Binder design against a Streptomyces carboxypeptidase regulatory-like domain

A site made of beta strands and their neighboring loops poses a mixed chemical problem. Here the strands expose valines and a methionine beside hydroxyl groups, while arginines, prolines and a histidine lie around them. A binder must fit nonpolar surface and also compensate polar groups for any water it displaces. The target is a carboxypeptidase regulatory-like domain-containing protein from Streptomyces, possibly just one domain of it. All structures and binding outcomes here are computer predictions, not measurements.

Target sequence: MEVPAPTALPVHQHHHFGEPLPMLEGTVRDGEQQPIRHAAVTVMDTRGRQLVRTTTNAQGEYAVTGLPEGHIVLVVSHPGRHPVVHQKLMQSGVAVRAGFTLHGRTRWTSSPVLAQH

Starting minibinder, 78 residues: MKLSEKEINELRAYFKVLYGDDFDPGDPEGAYEVAYSVRFVPIELIEILSKSDDPENRKAARALKEVRKKYFGIDDDQ

The binder begins with Val17 and Leu18 of helix 1 against the target's strands. Helix 2 lies along the target loop around His82, and helix 3 covers target Met44, Val73, Val75 and Val85. Each design is made from, and compared with, the current lead, meaning the best design so far.

The first design changes Glu29 to Arg and Phe40 to Leu, both in helix 2, and computed binding is about the same. Neither residue at position 29 keeps a contact with the target. Leu40 rests against target His82 as the phenylalanine does, although the binder shifts and its Tyr36 loses its packing and hydrogen bond with that histidine. An aromatic ring therefore seems dispensable at position 40. The starting design remains the current lead.

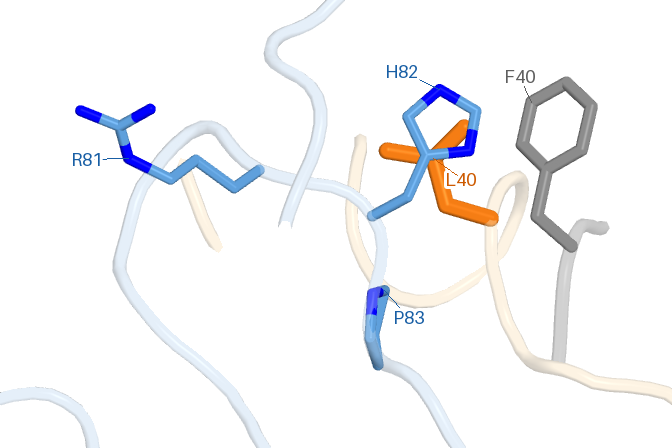
Phe40 to Leu near target Arg81, His82 and Pro83, with the old side chain gray, the new one orange and target residues blue. These views use one predicted model apiece and draw its polar contacts as dashes; the text counts only contacts that most of the models share.

Mutating Ile48 to Gln is expected to reduce affinity greatly. The isoleucine, in helix 3, lies against target Val73. The variant cannot be placed reliably on the target, so its contacts are unknown, but a long polar amide is plausibly a poor partner for a valine. The mutation is dropped.

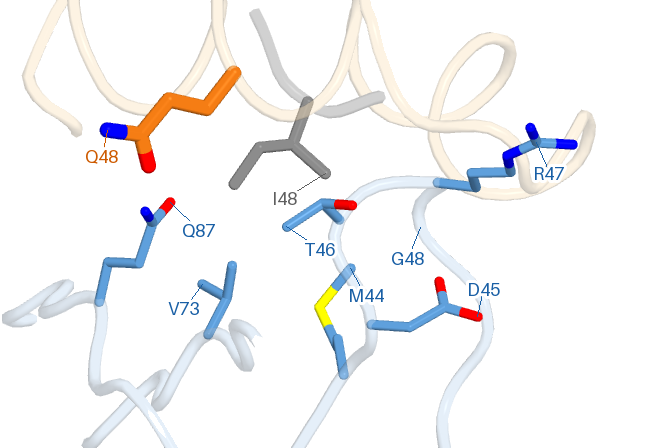
Ile48 to Gln, laid onto the earlier pose, near target Met44, Gly48 and Val73.

Changing Val17 to Gln together with Tyr19 to Glu is predicted to impair binding severely. In helix 1, Val17 touches target Met44 and Val75 while its backbone hydrogen-bonds to target Thr42 and Arg53, and Tyr19 only grazes Arg53. No dependable bound structure emerges for the variant. Putting a polar group against the nonpolar patch is a likely cause, but the effects of the two mutations cannot be separated. Neither is kept.

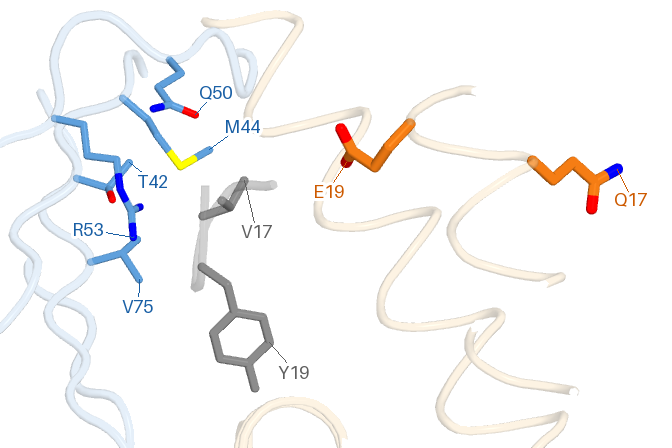
Val17 to Gln and Tyr19 to Glu, laid onto the earlier pose, near target Thr42, Met44, Arg53 and Val75.

With Leu18 to Glu, computed binding goes down sharply. The leucine side chain sits against target Pro83, and its backbone hydrogen-bonds to target Arg53 and Ser77. The variant's placement is uncertain. A nearby arginine might seem to invite an acid, but the cost of stripping water from a carboxylate probably outweighs any attraction here. Leu18 stays.

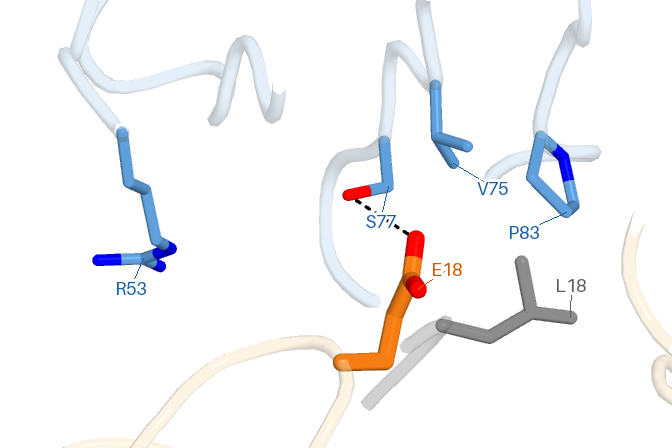
Leu18 to Glu among target Arg53, Val75, Ser77 and Pro83.

Pairing Glu33 to Ser with Ile48 to Thr leaves predicted affinity essentially unchanged. In helix 2, Ser33 reproduces the glutamate's contact with target Pro79 and its hydrogen bond to the backbone of target Gly80. Thr48 only brushes target Val73 and its surroundings. Elsewhere, binder Leu18, Tyr19 and Tyr36 gain contacts with target Ser77, Pro79 and Gly104 respectively, while binder Leu45 loses target Met44. Threonine may be tolerated better than glutamine because it is compact and beta-branched like isoleucine, though the other changes could be compensating. The current lead stands.

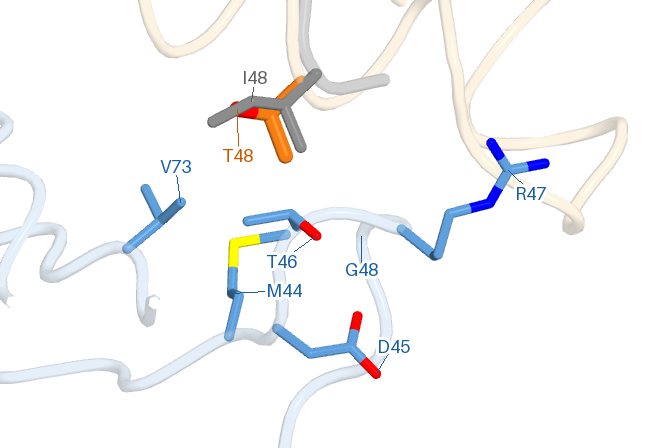
Ile48 to Thr beside target Val73 and the stretch from Met44 to Gly48.

Glu44 to Ile, in helix 3, makes no appreciable difference to computed binding. Both side chains lean on target Val85, which suggests that the hydrocarbon part of glutamate already supplies what this contact needs. Glu44 is retained.

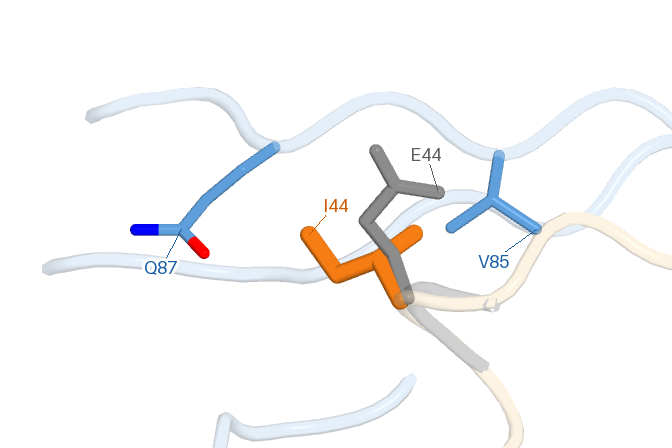
Glu44 to Ile near target Val85 and Gln87, with the old binder laid onto the new pose.

The design combining Tyr19 to Trp and Leu45 to Phe is expected to reduce affinity substantially. Trp19, like the tyrosine, hardly reaches target Arg53. Phe45, in helix 3, keeps the leucine's contacts with target Met44 and Val75 and adds Val85. Binder Glu33 gains a salt bridge to target Arg105, and target Pro83 now touches binder Ser37 instead of Pro42. These contacts do not readily explain so large a loss, although the bulkier rings may disturb the fit. Both mutations are discarded.

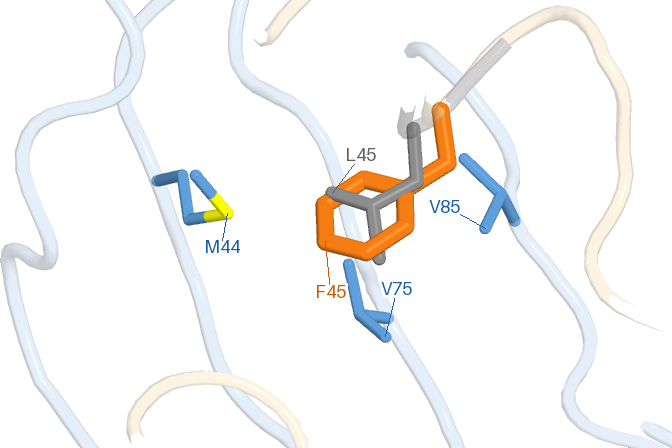
Leu45 to Phe facing target Met44, Val75 and Val85.

Pro42 to Ile is predicted to impair binding heavily. The proline sits in the loop between helices 2 and 3 and lies across target Pro83, Val84 and Val85. The variant has no trustworthy placement. Since isoleucine is also nonpolar, the loss probably reflects the shape of the proline ring or its restraint on the backbone. The current lead keeps Pro42.

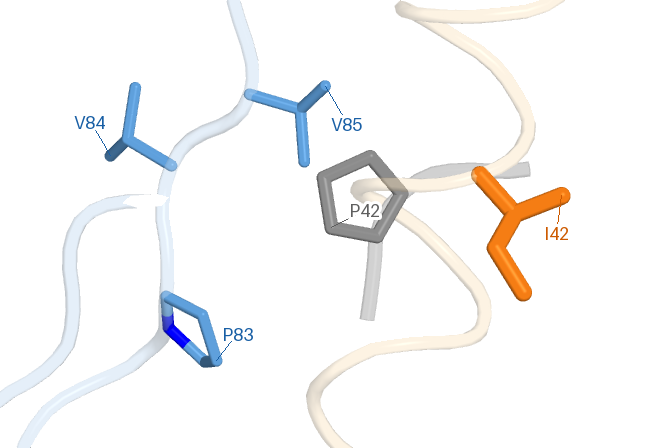
Pro42 to Ile alongside target Pro83, Val84 and Val85.

When Val17 to Ile is combined with Tyr32 to Lys, computed binding goes up. Ile17 preserves the valine's backbone hydrogen bonds and its contacts with target Met44 and Val75, and it now also packs against target Thr42. Its neighbor Leu18 settles against target Ser77. Position 32, in helix 2, has no persistent target contact before or after. The extra carbon at position 17 plausibly fills a small gap, but neither mutation is tested alone. Both are carried forward in the new current lead.

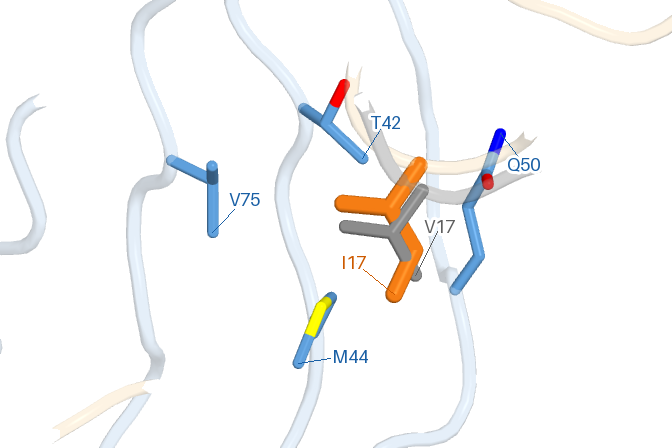
Val17 to Ile among target Thr42, Met44, Gln50 and Val75.

Predicted binding holds about level after Tyr36 to Gly. This helix 2 tyrosine touches target Gly80, Arg81, His82 and Arg105 and hydrogen-bonds to the histidine, whereas glycine scarcely reaches Arg105. Binder Phe40 picks up a contact with that arginine, which may offset the loss. A residue can thus look busy at an interface and still be replaceable. The current lead is unchanged.

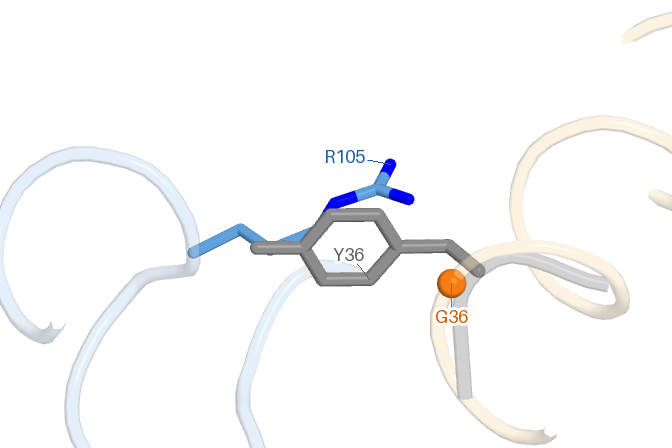
Tyr36 to Gly near target Arg105, with the old binder laid onto the new pose.

Leu18 to Ala is expected to reduce affinity by a wide margin. Alanine keeps the backbone hydrogen bond to target Ser77 but loses the one to target Arg53, along with the packing against Ser77 and Pro83. The leucine side chain seems both to fill space and to hold its own backbone in position. The mutation is not adopted.

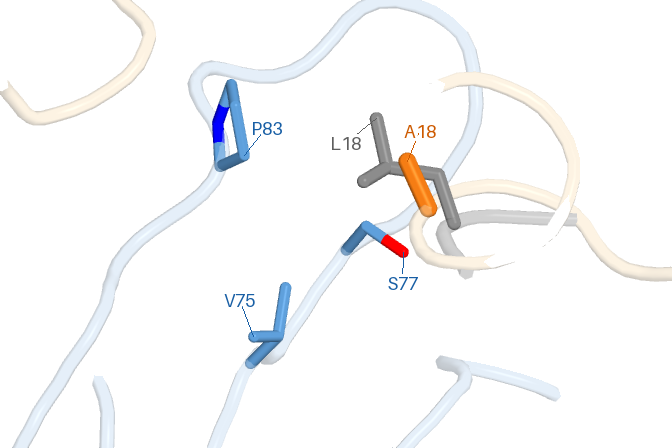
Leu18 to Ala near target Val75, Ser77 and Pro83.

Glu29 to Gly is predicted to improve binding. Neither residue makes a lasting contact with the target, and the contact gained is elsewhere, a hydrogen bond between the backbones of binder Asp53 and target Arg47. Local contacts do not explain the result. Glycine might let helix 2 adjust, but that is conjecture. This design becomes the current lead.

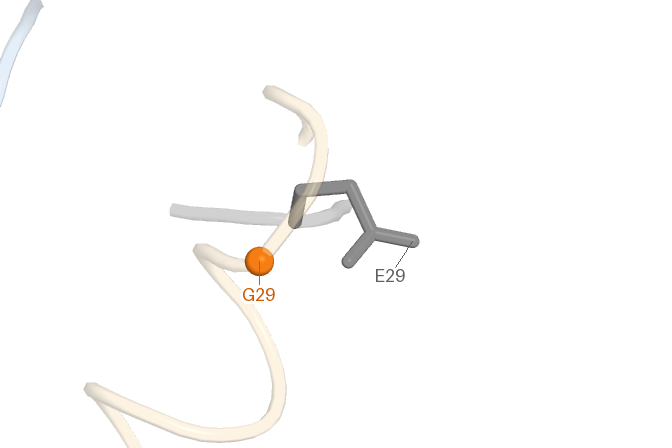
Glu29 to Gly, with no target residue close enough to be drawn.

Mutating Phe40 to Asp is expected to enhance affinity. Aspartate keeps the contact with target His82 and adds a salt bridge to target Arg105. The binder shifts so that its Glu33 also pairs with Arg105, while its Arg39 comes close to that like charge. Binder Tyr36 gives up its contacts with target Gly80 and Arg81 and its hydrogen bond to His82. Given that the design with leucine here shows no gain, the benefit most likely comes from charge pairing. Asp40 joins the current lead.

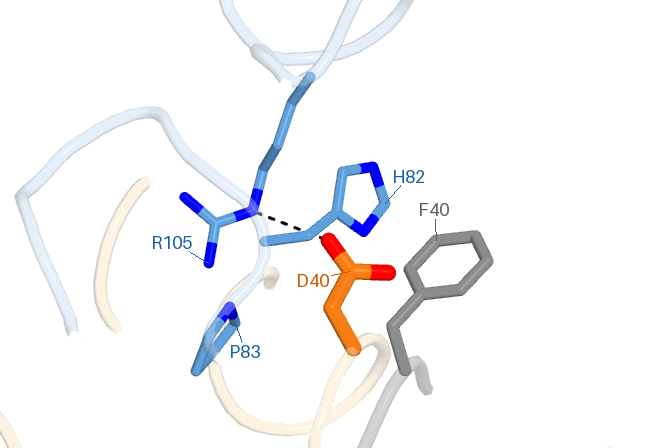
Phe40 to Asp near target His82, Pro83 and Arg105.

With Asn57 to Glu, in helix 4, computed binding stays roughly where it is. The asparagine's hydrogen bond to the backbone of target Gly48 gives way to simple packing against that residue, and the backbones of binder Asp53 and target Arg47 pair up again. That backbone bond comes and goes between designs, so it is weak evidence for any outcome. Asn57 remains.

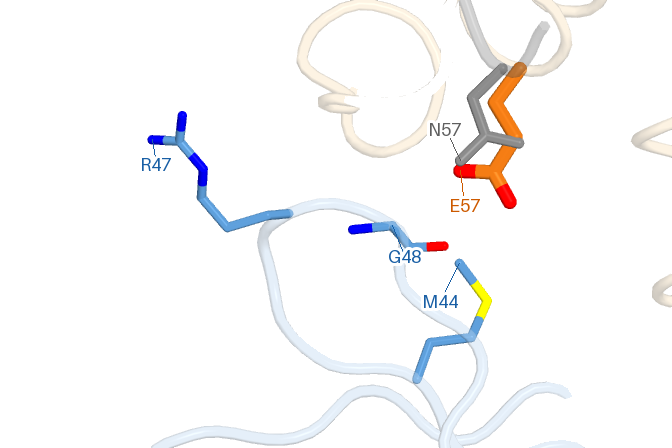
Asn57 to Glu near target Met44, Arg47 and Gly48.

Glu33 to Asp together with Ile48 to Asn sends computed binding steeply down. The shorter Asp33 holds on to target Pro79 and Gly80 but no longer pairs with target Arg105. Binder Asp40 loses its salt bridge too, and binder Arg39 is no longer close to that arginine. Asn48 trades packing against target Val73 for hydrogen bonds to the backbone of target Asp45 and Gly48, and binder Asp53 regains its backbone bond to target Arg47. The new bonds apparently cannot repay the lost salt bridges and nonpolar contact, though either mutation could dominate. Neither is carried forward.

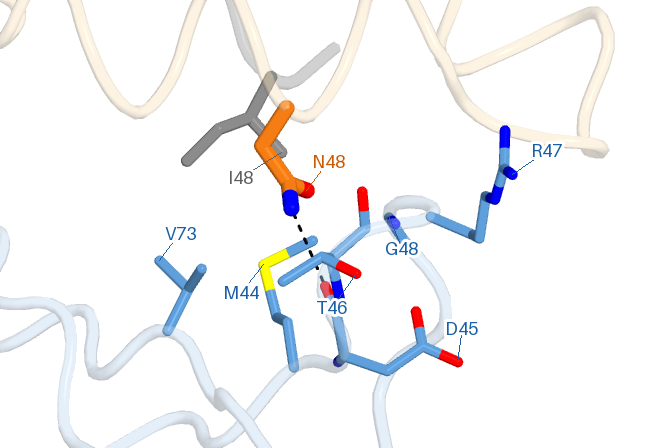
Ile48 to Asn near target Met44, Asp45, Gly48 and Val73.

Leu18 to Asn is predicted to impair binding. Asparagine preserves the backbone hydrogen bonds to target Arg53 and Ser77 and still lies against Ser77, but it loses target Pro83. Being uncharged and close to leucine in shape may explain why it costs less than alanine or glutamate. The current lead keeps its leucine.

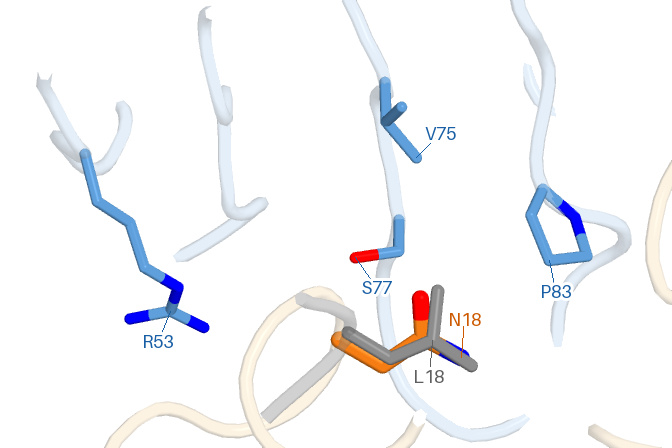
Leu18 to Asn among target Arg53, Val75, Ser77 and Pro83.

Leu18 to Phe is expected to reduce affinity strongly. The ring still touches target Ser77 and Pro83, and binder Leu45 gains contact with target Met44. However, the backbone at position 18 loses its hydrogen bond to Ser77, keeping only the one to target Arg53. Phenylalanine is probably too bulky to let the backbone sit properly, and it is not kept.

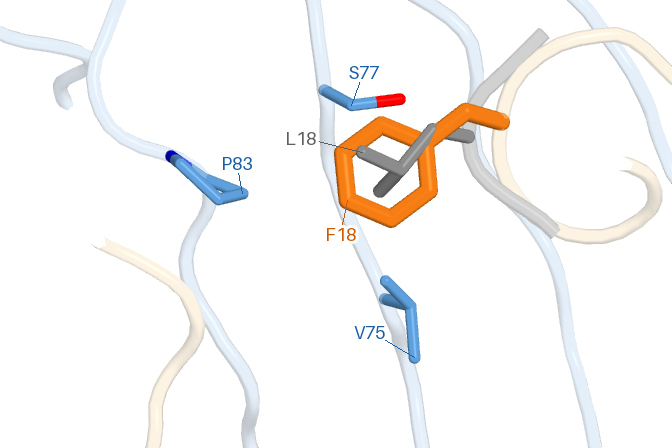
Leu18 to Phe near target Val75, Ser77 and Pro83.

The best design overall carries Val17 to Ile, Glu29 to Gly, Tyr32 to Lys and Phe40 to Asp. It is predicted to bind far better than the starting design, and its interface is modelled with confidence.

Final sequence: MKLSEKEINELRAYFKILYGDDFDPGDPGGAKEVAYSVRDVPIELIEILSKSDDPENRKAARALKEVRKKYFGIDDDQ

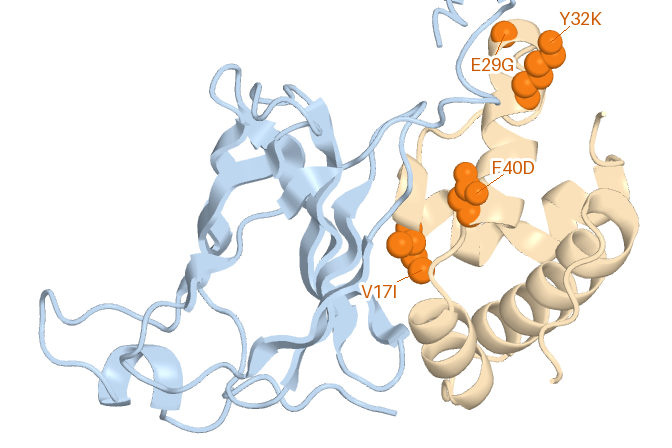
The final complex, with the target pale blue, the binder pale orange and the side chains that differ from the start as orange spheres.

For this target, the predictions favor closely fitted aliphatic side chains over the strands. Binder Ile17 covers target Thr42, Met44 and Val75, and binder Leu18 meets target Ser77 and Pro83, with backbone hydrogen bonds securing both. Leucine outperforms every smaller, larger, polar or charged replacement tried. The binder also does best with proline at 42, leucine at 45 and a compact branched residue such as isoleucine at 48, against target Val73.

Around this core, the predictions favor acids facing the target's arginines: binder Glu33 and Asp40 at Arg105, with binder Asp53, which is never varied, at Arg47. Glycine is preferred at binder position 29 for reasons that remain unclear, and positions 36, 44 and 57 tolerate the changes tried. The changes to avoid are replacing Leu18 or Pro42 and putting glutamine at 48. On the less direct evidence of paired mutations, the predictions also disfavor added polarity at 17 and 19, larger rings at 19 and 45, and asparagine at 48 combined with a shorter acid at 33.